The binder covered a patch of the bacterial enzyme phosphoribosyl-AMP cyclohydrolase made up of a helix, the loop after it, a neighboring strand and the beginning of the chain. All structures and binding effects described here were predicted by computation, and none was measured.

Target sequence: MRPDFERNGGLIRVIAQDAVTYEVLMDAFMSEEAFDETMRTGRVVYYSRSRMRIWRKGEESGHVQLVRSIRINCNRDALLILVEQVGLAACHDGYRSCYYREITDDGWKVISERVFDPQVVYGKKGT

Starting nanobody: DVQLQASGGGSVQAGGSLRLSCVASQNLDLFRVIGWYRQVPGSQRERVALILANYILYAGSVEGRFTISRDNAKNSIYLQMNNLKPEDSAVYYCRAAGDNEYWGQGTQVTVSS

This is the structural model for those sequences.
Amino acid sequence: MRPDFERNGGLIRVIAQDAVTYEVLMDAFMSEEAFDETMRTGRVVYYSRSRMRIWRKGEESGHVQLVRSIRINCNRDALLILVEQVGLAACHDGYRSCYYREITDDGWKVISERVFDPQVVYGKKGT
Amino acid sequence: DVQLQASGGGSVQAGGSLRLSCVASQNLDLFRVIGWYRQVPGSQRERVALILANYILYAGSVEGRFTISRDNAKNSIYLQMNNLKPEDSAVYYCRAAGDNEYWGQGTQVTVSS
């Protein structure tokens, strides 16, 4: 069964979930090209809507997501991928999960600890 | 180094069956993706079937007729091909990939009308 990329204009949503703890780590989009590369390599590949191009998650940081299980939703326009997240963090901001803020009576609160400093990992800005 | 040895090709009448085998020199668990491709002279190799974790993907032209499987104890990948058609005639290559990519030498399948 192949995902239905036509339903939503060439993209499907992907939810990455920790294969051991089942923590939801992130969500993003996948083009048909990104899906084919994911299937070819066993590493999750996304499509960046903001950059309008293939996004090979972890290509620079080494924080790749290795496929352990793939599930498809009932409309065939989204995937739930259980992953082995290499490194401690899925989130570019240095958190294990991109869902590190929770709404409270006092507004949005950070509810987890940063596992790395993004400026150390993703690099020093060019001089 | 990983070696893949493909076998099981041959000639068959349309509607017939063949089973392809590919033996790896290493445990199949070393690879994230395993599968079968095919090539007709003058064309690029096309994906026929692959296994990624619990997910199996077939080319639309072979779905329902071909079945990919694996036997880890024998380090072997199989392609059961049923209800063969002349357009299935090609050289079939097994592939195993993880950090590196490895291909079998190919096995010819010829389907007569």

Residues are numbered sequentially along each chain, not by an antibody scheme. The target's helix supplied E32, F35, D36 and T38 through T41, followed by G42 and R43 in the loop. Its strand ran from L66 to I70, and M1 to P3 completed the site. Every edit was made in the binder, and each mutant was compared with the parent, the best design up to that point.

Our calculations indicated that L50R strongly disfavored complex formation. In CDR2, L50 had rested against the target's M39, and the mutant could not be placed reliably on the target. A long, charged side chain probably suited this greasy contact poorly.

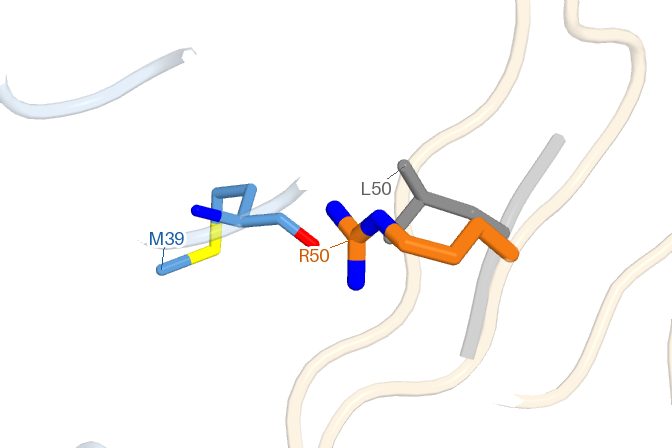
L50R beside the target's M39, with the old side chain gray, the new one orange and target residues blue. These views use one predicted model apiece and draw its polar contacts as dashes; only those that persist from model to model count as bonds in the text.

Consider V33T, in CDR1. Predicted affinity rose, and this mutant became the parent. Valine had leaned on the target's T41, whereas threonine hydrogen-bonded to the backbone of M39. The two side chains have similar shapes, so the edit likely added a polar anchor without demanding more room.

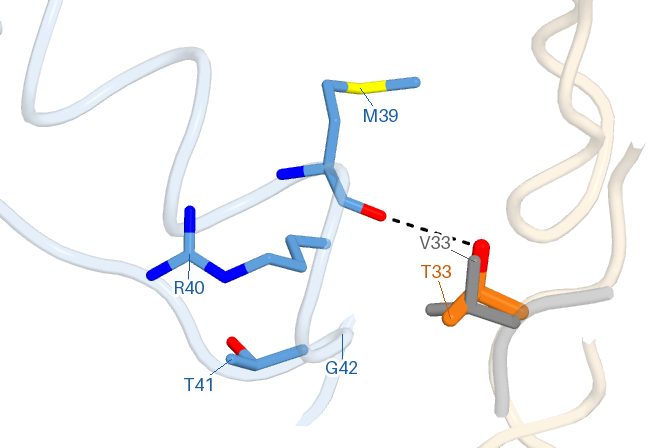
V33T with the target's M39, R40, T41 and G42.

The effect of L57E with R95I was computed to be neutral, and the parent stayed. In CDR2, L57 had touched the target's R2, F35 and M39. Glutamate kept F35 and formed a salt bridge with R2, but lay near the like-charged D36. In CDR3, isoleucine replaced R95's hydrogen bond to the target's R40 backbone with packing, while the binder's Y37 and E101 also engaged R40. Gains and losses may have canceled.

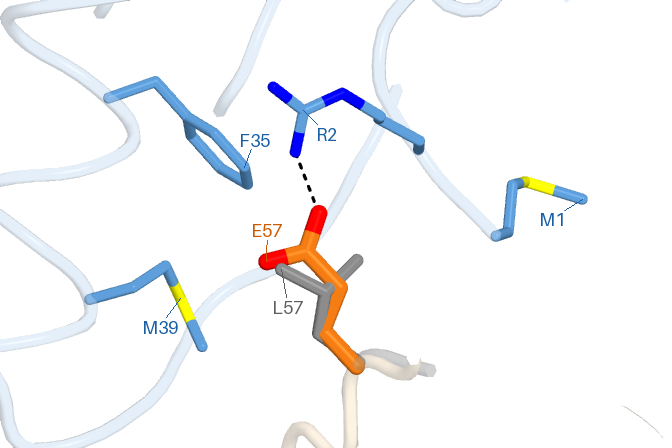
L57E with the target's M1, R2, F35 and M39.

For the N54S and D99N mutant, predicted affinity declined. N54 in CDR2 had hydrogen-bonded to the target's S69 and I70 backbone, and D99 in CDR3 had paired with the target's R43. No dependable pose emerged. A shortened reach, a lost charge or both could have been responsible.

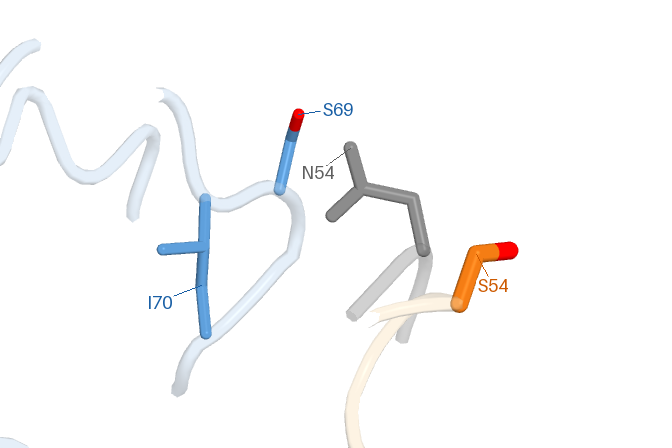
N54S with the target's S69 and I70.

In a word, the prediction for L50I with A97G was "better", and both edits were carried forward. Isoleucine sat against the target's M39 as leucine had, and position 97 in CDR3 still only grazed the target's R40. The contacts did not explain the gain, and neither edit could be credited alone.

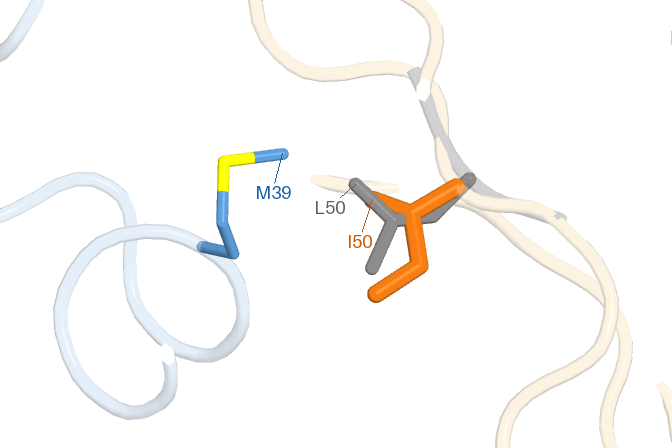
L50I beside the target's M39.

R32Q, in CDR1, was calculated to disfavor the complex. Arginine had hydrogen-bonded to the target's T41 backbone and lain against G42 and L66, despite the positive R43 nearby. Glutamine exchanged these contacts for a hydrogen bond to the target's R68. Arginine's reach and packing apparently outweighed any repulsion.

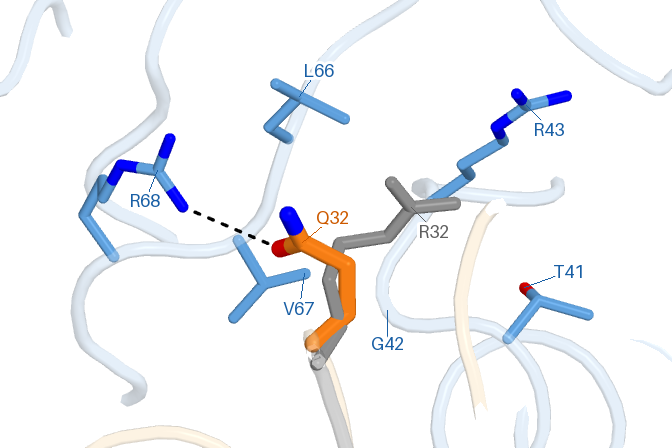
R32Q with the target's T41, G42, R43, L66, V67 and R68.

Next came Y55P, which sharply lowered predicted affinity. This CDR2 tyrosine had packed against the target's F35, M39 and I70 while hydrogen-bonding to the M1 backbone. The mutant had no credible pose. Proline removed both ring and hydroxyl, and may also have distorted the binder's backbone.

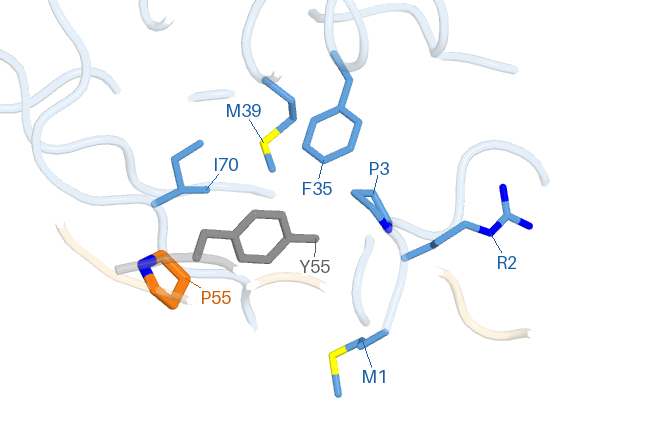
Y55P with the target's M1, R2, P3, F35, M39 and I70.

L57Y with R95A had a favorable computed effect, giving a new parent. Tyrosine kept leucine's contacts with the target's R2 and F35, though not M39, and an aromatic ring can suit both arginine and phenylalanine neighbors. Alanine gave up R95's hold on the target's R40, and the binder's Y37 now packed there. The binder's T33 gained contact with T41, and its framework R47 paired with the target's E32 and no longer lay near R2, although D99 lost its salt bridge to R43. The benefit could have come from either edit or both.

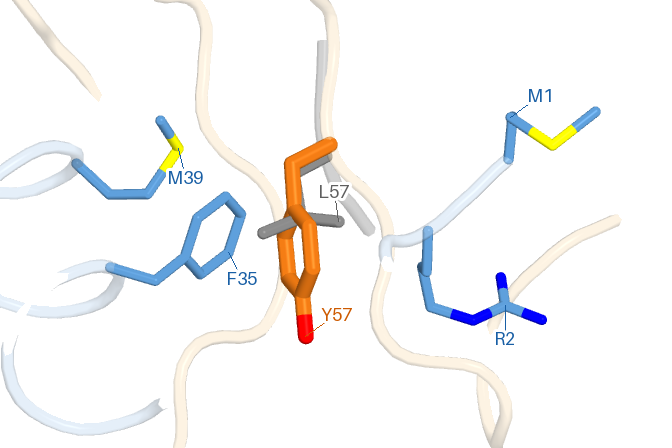
L57Y with the target's M1, R2, F35 and M39.

With A53D and N54T, modeled affinity fell steeply. Both CDR2 positions had faced the target's strand, A53 against R68 and N54 bonded to S69 and I70. No trustworthy pose remained. Aspartate beside arginine looks attractive, but it may have been too bulky here, or threonine may have failed to reproduce asparagine's hydrogen bonds.

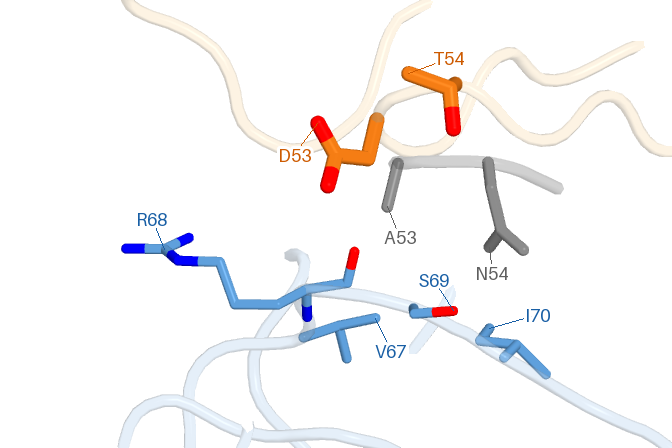
A53D and N54T, overlaid on the parent's pose, with the target's V67, R68, S69 and I70.

The verdict on L52Y with D99I was "much worse" for predicted binding. L52 in CDR2 had nestled among the target's T38, M39, G42, V67 and I70, while D99 only brushed R43. The mutant's placement was uncertain. Tyrosine may have overfilled the hollow, but the loss of aspartate could also have been to blame.

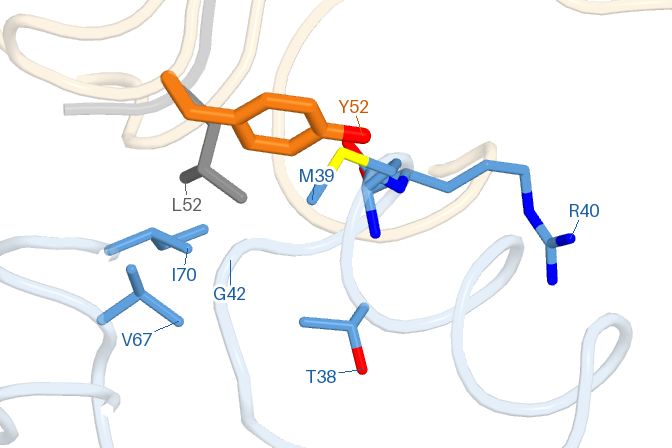
L52Y, overlaid on the parent's pose, with the target's T38, M39, R40, G42, V67 and I70.

The calculations showed I50L with G98T strongly disfavoring the complex. I50 had touched the target's M39, and the backbone of G98 in CDR3 had hydrogen-bonded to the target's R43. No convincing pose was found. Earlier parents had accommodated leucine at 50, so suspicion fell on threonine, which cannot adopt many backbone shapes open to glycine.

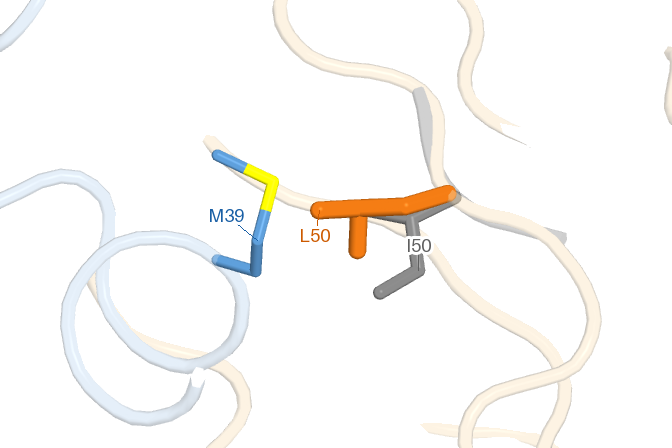
I50L, overlaid on the parent's pose, beside the target's M39.

Take Y57D with G97F. Predicted affinity dropped far below the parent's. Aspartate formed a salt bridge with the target's R2, but lost the ring's packing on F35 and sat near the negative D36. Phenylalanine pressed on the target's R40, which glycine had only skimmed, and the binder's Y37 lost that contact. The binder's R47 also lost its pairing with E32. The new contacts, including a restored D99 bridge to R43, apparently did not compensate.

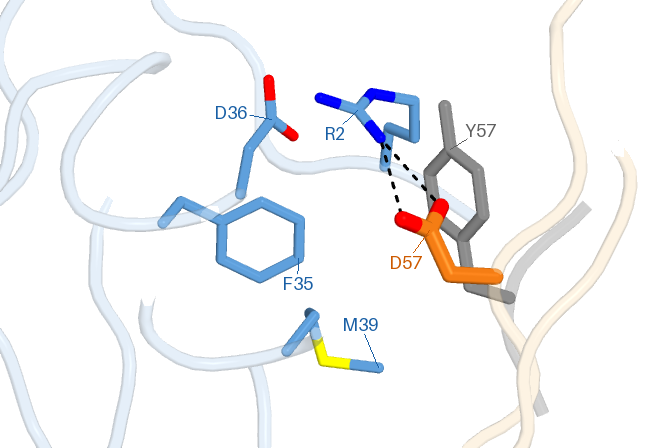
Y57D with the target's R2, F35, D36 and M39.

I50V with E101D was neutral for modeled binding and was not kept. Valine still touched the target's M39. In CDR3, aspartate preserved glutamate's packing and salt bridge with the target's R40 but no longer reached T41. The binder's D99 regained its bridge to R43, while Y37 lost R40 and R47 lost E32. Retaining the chemistry at both positions seemed sufficient.

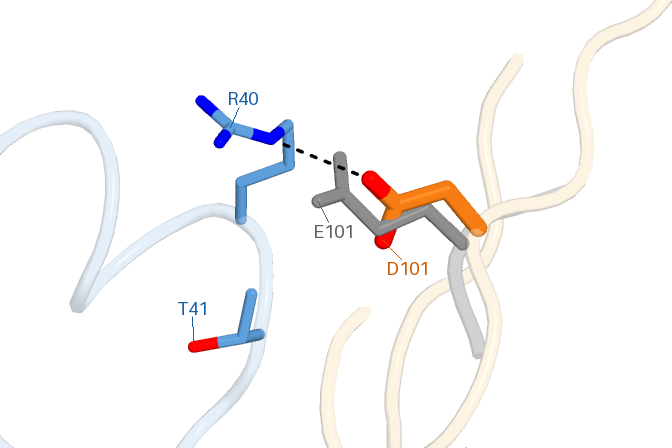
E101D with the target's R40 and T41.

For L52W with D99S, computed affinity declined severely, and no pose could be trusted. Tryptophan was probably too large for leucine's seat between the target's helix and strand. However, the aspartate near the target's R43 had again been replaced too, so the causes could not be separated.

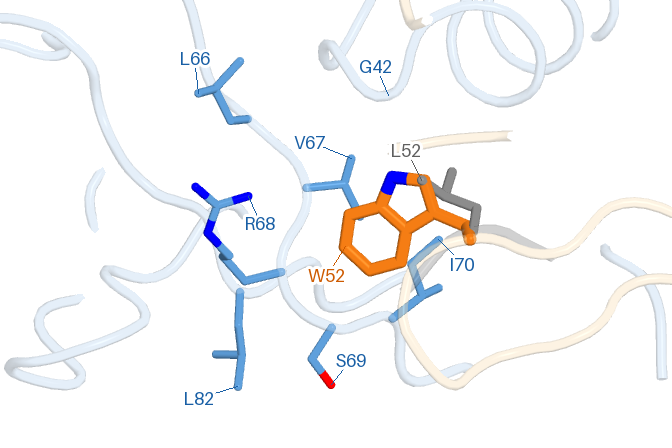
L52W, overlaid on the parent's pose, with the target's G42, L66 to I70, and L82.

The prediction for D99L alone came down to "far worse". The mutant had no reliable pose, although aspartate had made only glancing contact with the target's R43. So slight a contact did not explain the loss; aspartate may have shaped CDR3 or supplied useful charge nearby. This result also meant that the aromatic residues at 52 need not have caused their mutants' losses.

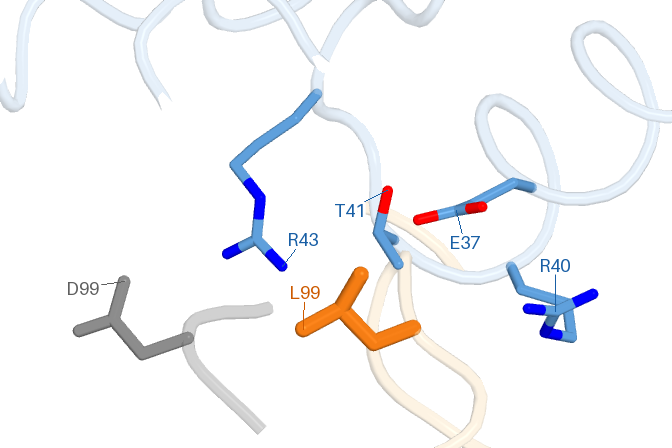
D99L, overlaid on the parent's pose, with the target's E37, R40, T41 and R43.

A53N was calculated to work strongly against complex formation. Where alanine had packed on the target's R68, asparagine hydrogen-bonded to the V67 backbone. The binder shifted, and its R47 lost contacts with the target's E32, F35 and D36. As with aspartate, a larger polar side chain seemed to fit poorly here.

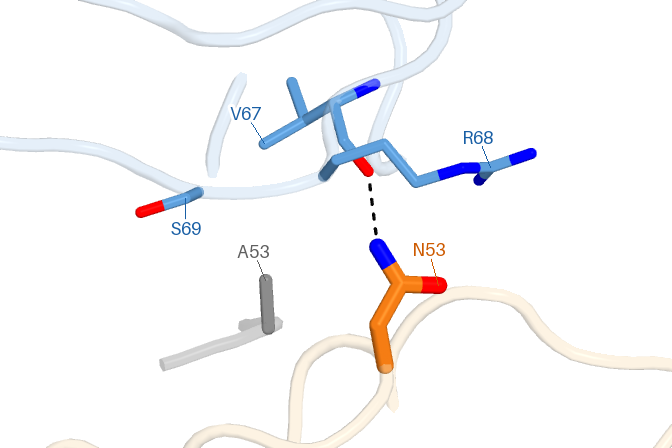
A53N with the target's V67, R68 and S69.

Now consider Y57D with D99E, which greatly lowered predicted affinity. Aspartate at 57 again paired with the target's R2, lost F35 and approached D36. Glutamate at 99 touched the target's L66 instead of R43. The binder's R32 lost its bond to the T41 backbone and lay near the target's E84 and R68, suggesting a rearranged interface. Keeping a negative charge at 99 did not rescue this combination.

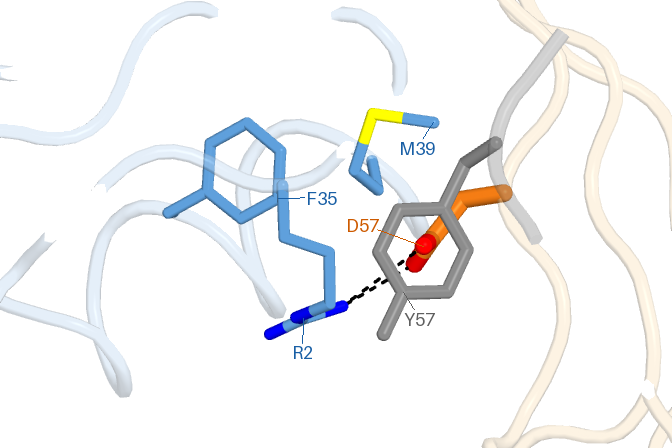
Y57D with the target's R2, F35 and M39.

R32G with T33S was highly unfavorable in the model and left no well-defined pose. These CDR1 residues had bonded to the target's backbone at T41 and M39, respectively. Glycine removed arginine's packing on G42 and L66. Serine kept a hydroxyl but lacked threonine's methyl group, probably weakening the packing against R40 and T41.

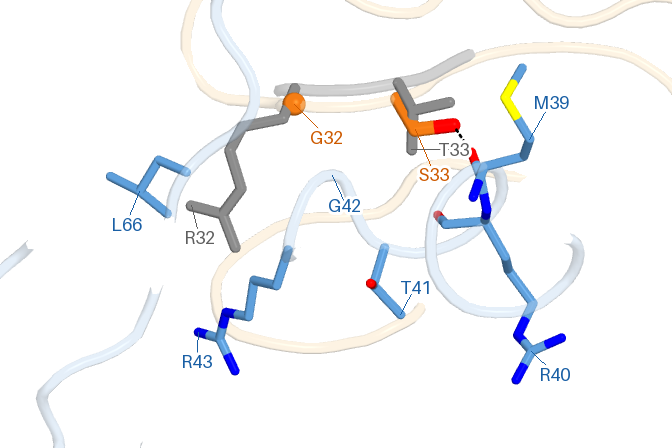
R32G and T33S with the target's M39 to R43 and L66.

The best design overall carried V33T, L50I, L57Y, R95A and A97G. It was predicted to bind far better than the starting nanobody, with moderate confidence in its modeled interface.

Final sequence: DVQLQASGGGSVQAGGSLRLSCVASQNLDLFRTIGWYRQVPGSQRERVAIILANYIYYAGSVEGRFTISRDNAKNSIYLQMNNLKPEDSAVYYCAAGGDNEYWGQGTQVTVSS

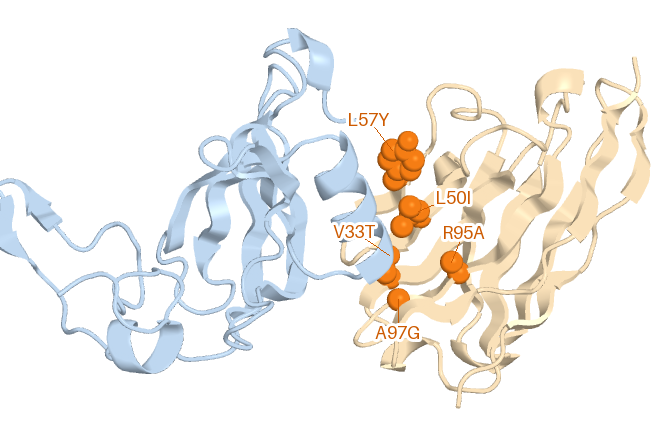
The final complex, with the target pale blue, the binder pale orange and the side chains that differ from the start as orange spheres.

The predictions favored covering the target's F35, M39, V67 and I70 with nonpolar side chains: an aliphatic residue at binder position 50, leucine at 52 and tyrosines at 55 and 57. Around these, they favored hydrogen bonds to the target's backbone from R32, T33 and N54, with a small alanine at 53. The best design also set the binder's R47 against the target's E32 and D36, E63 against R2, and E101, Y37 and W103 around R40, although these contacts were never tested singly. Near the target's R43, the predictions favored keeping G98 and D99.

They argued against arginine at 50, proline at 55, a shorter side chain at 32, a larger polar one at 53 and leucine at 99. Aromatics at 52 and aspartate at 57 were also suspect, though only tried alongside other edits. A new salt bridge or hydrogen bond was a poor guide to predicted affinity when it came at the cost of existing packing.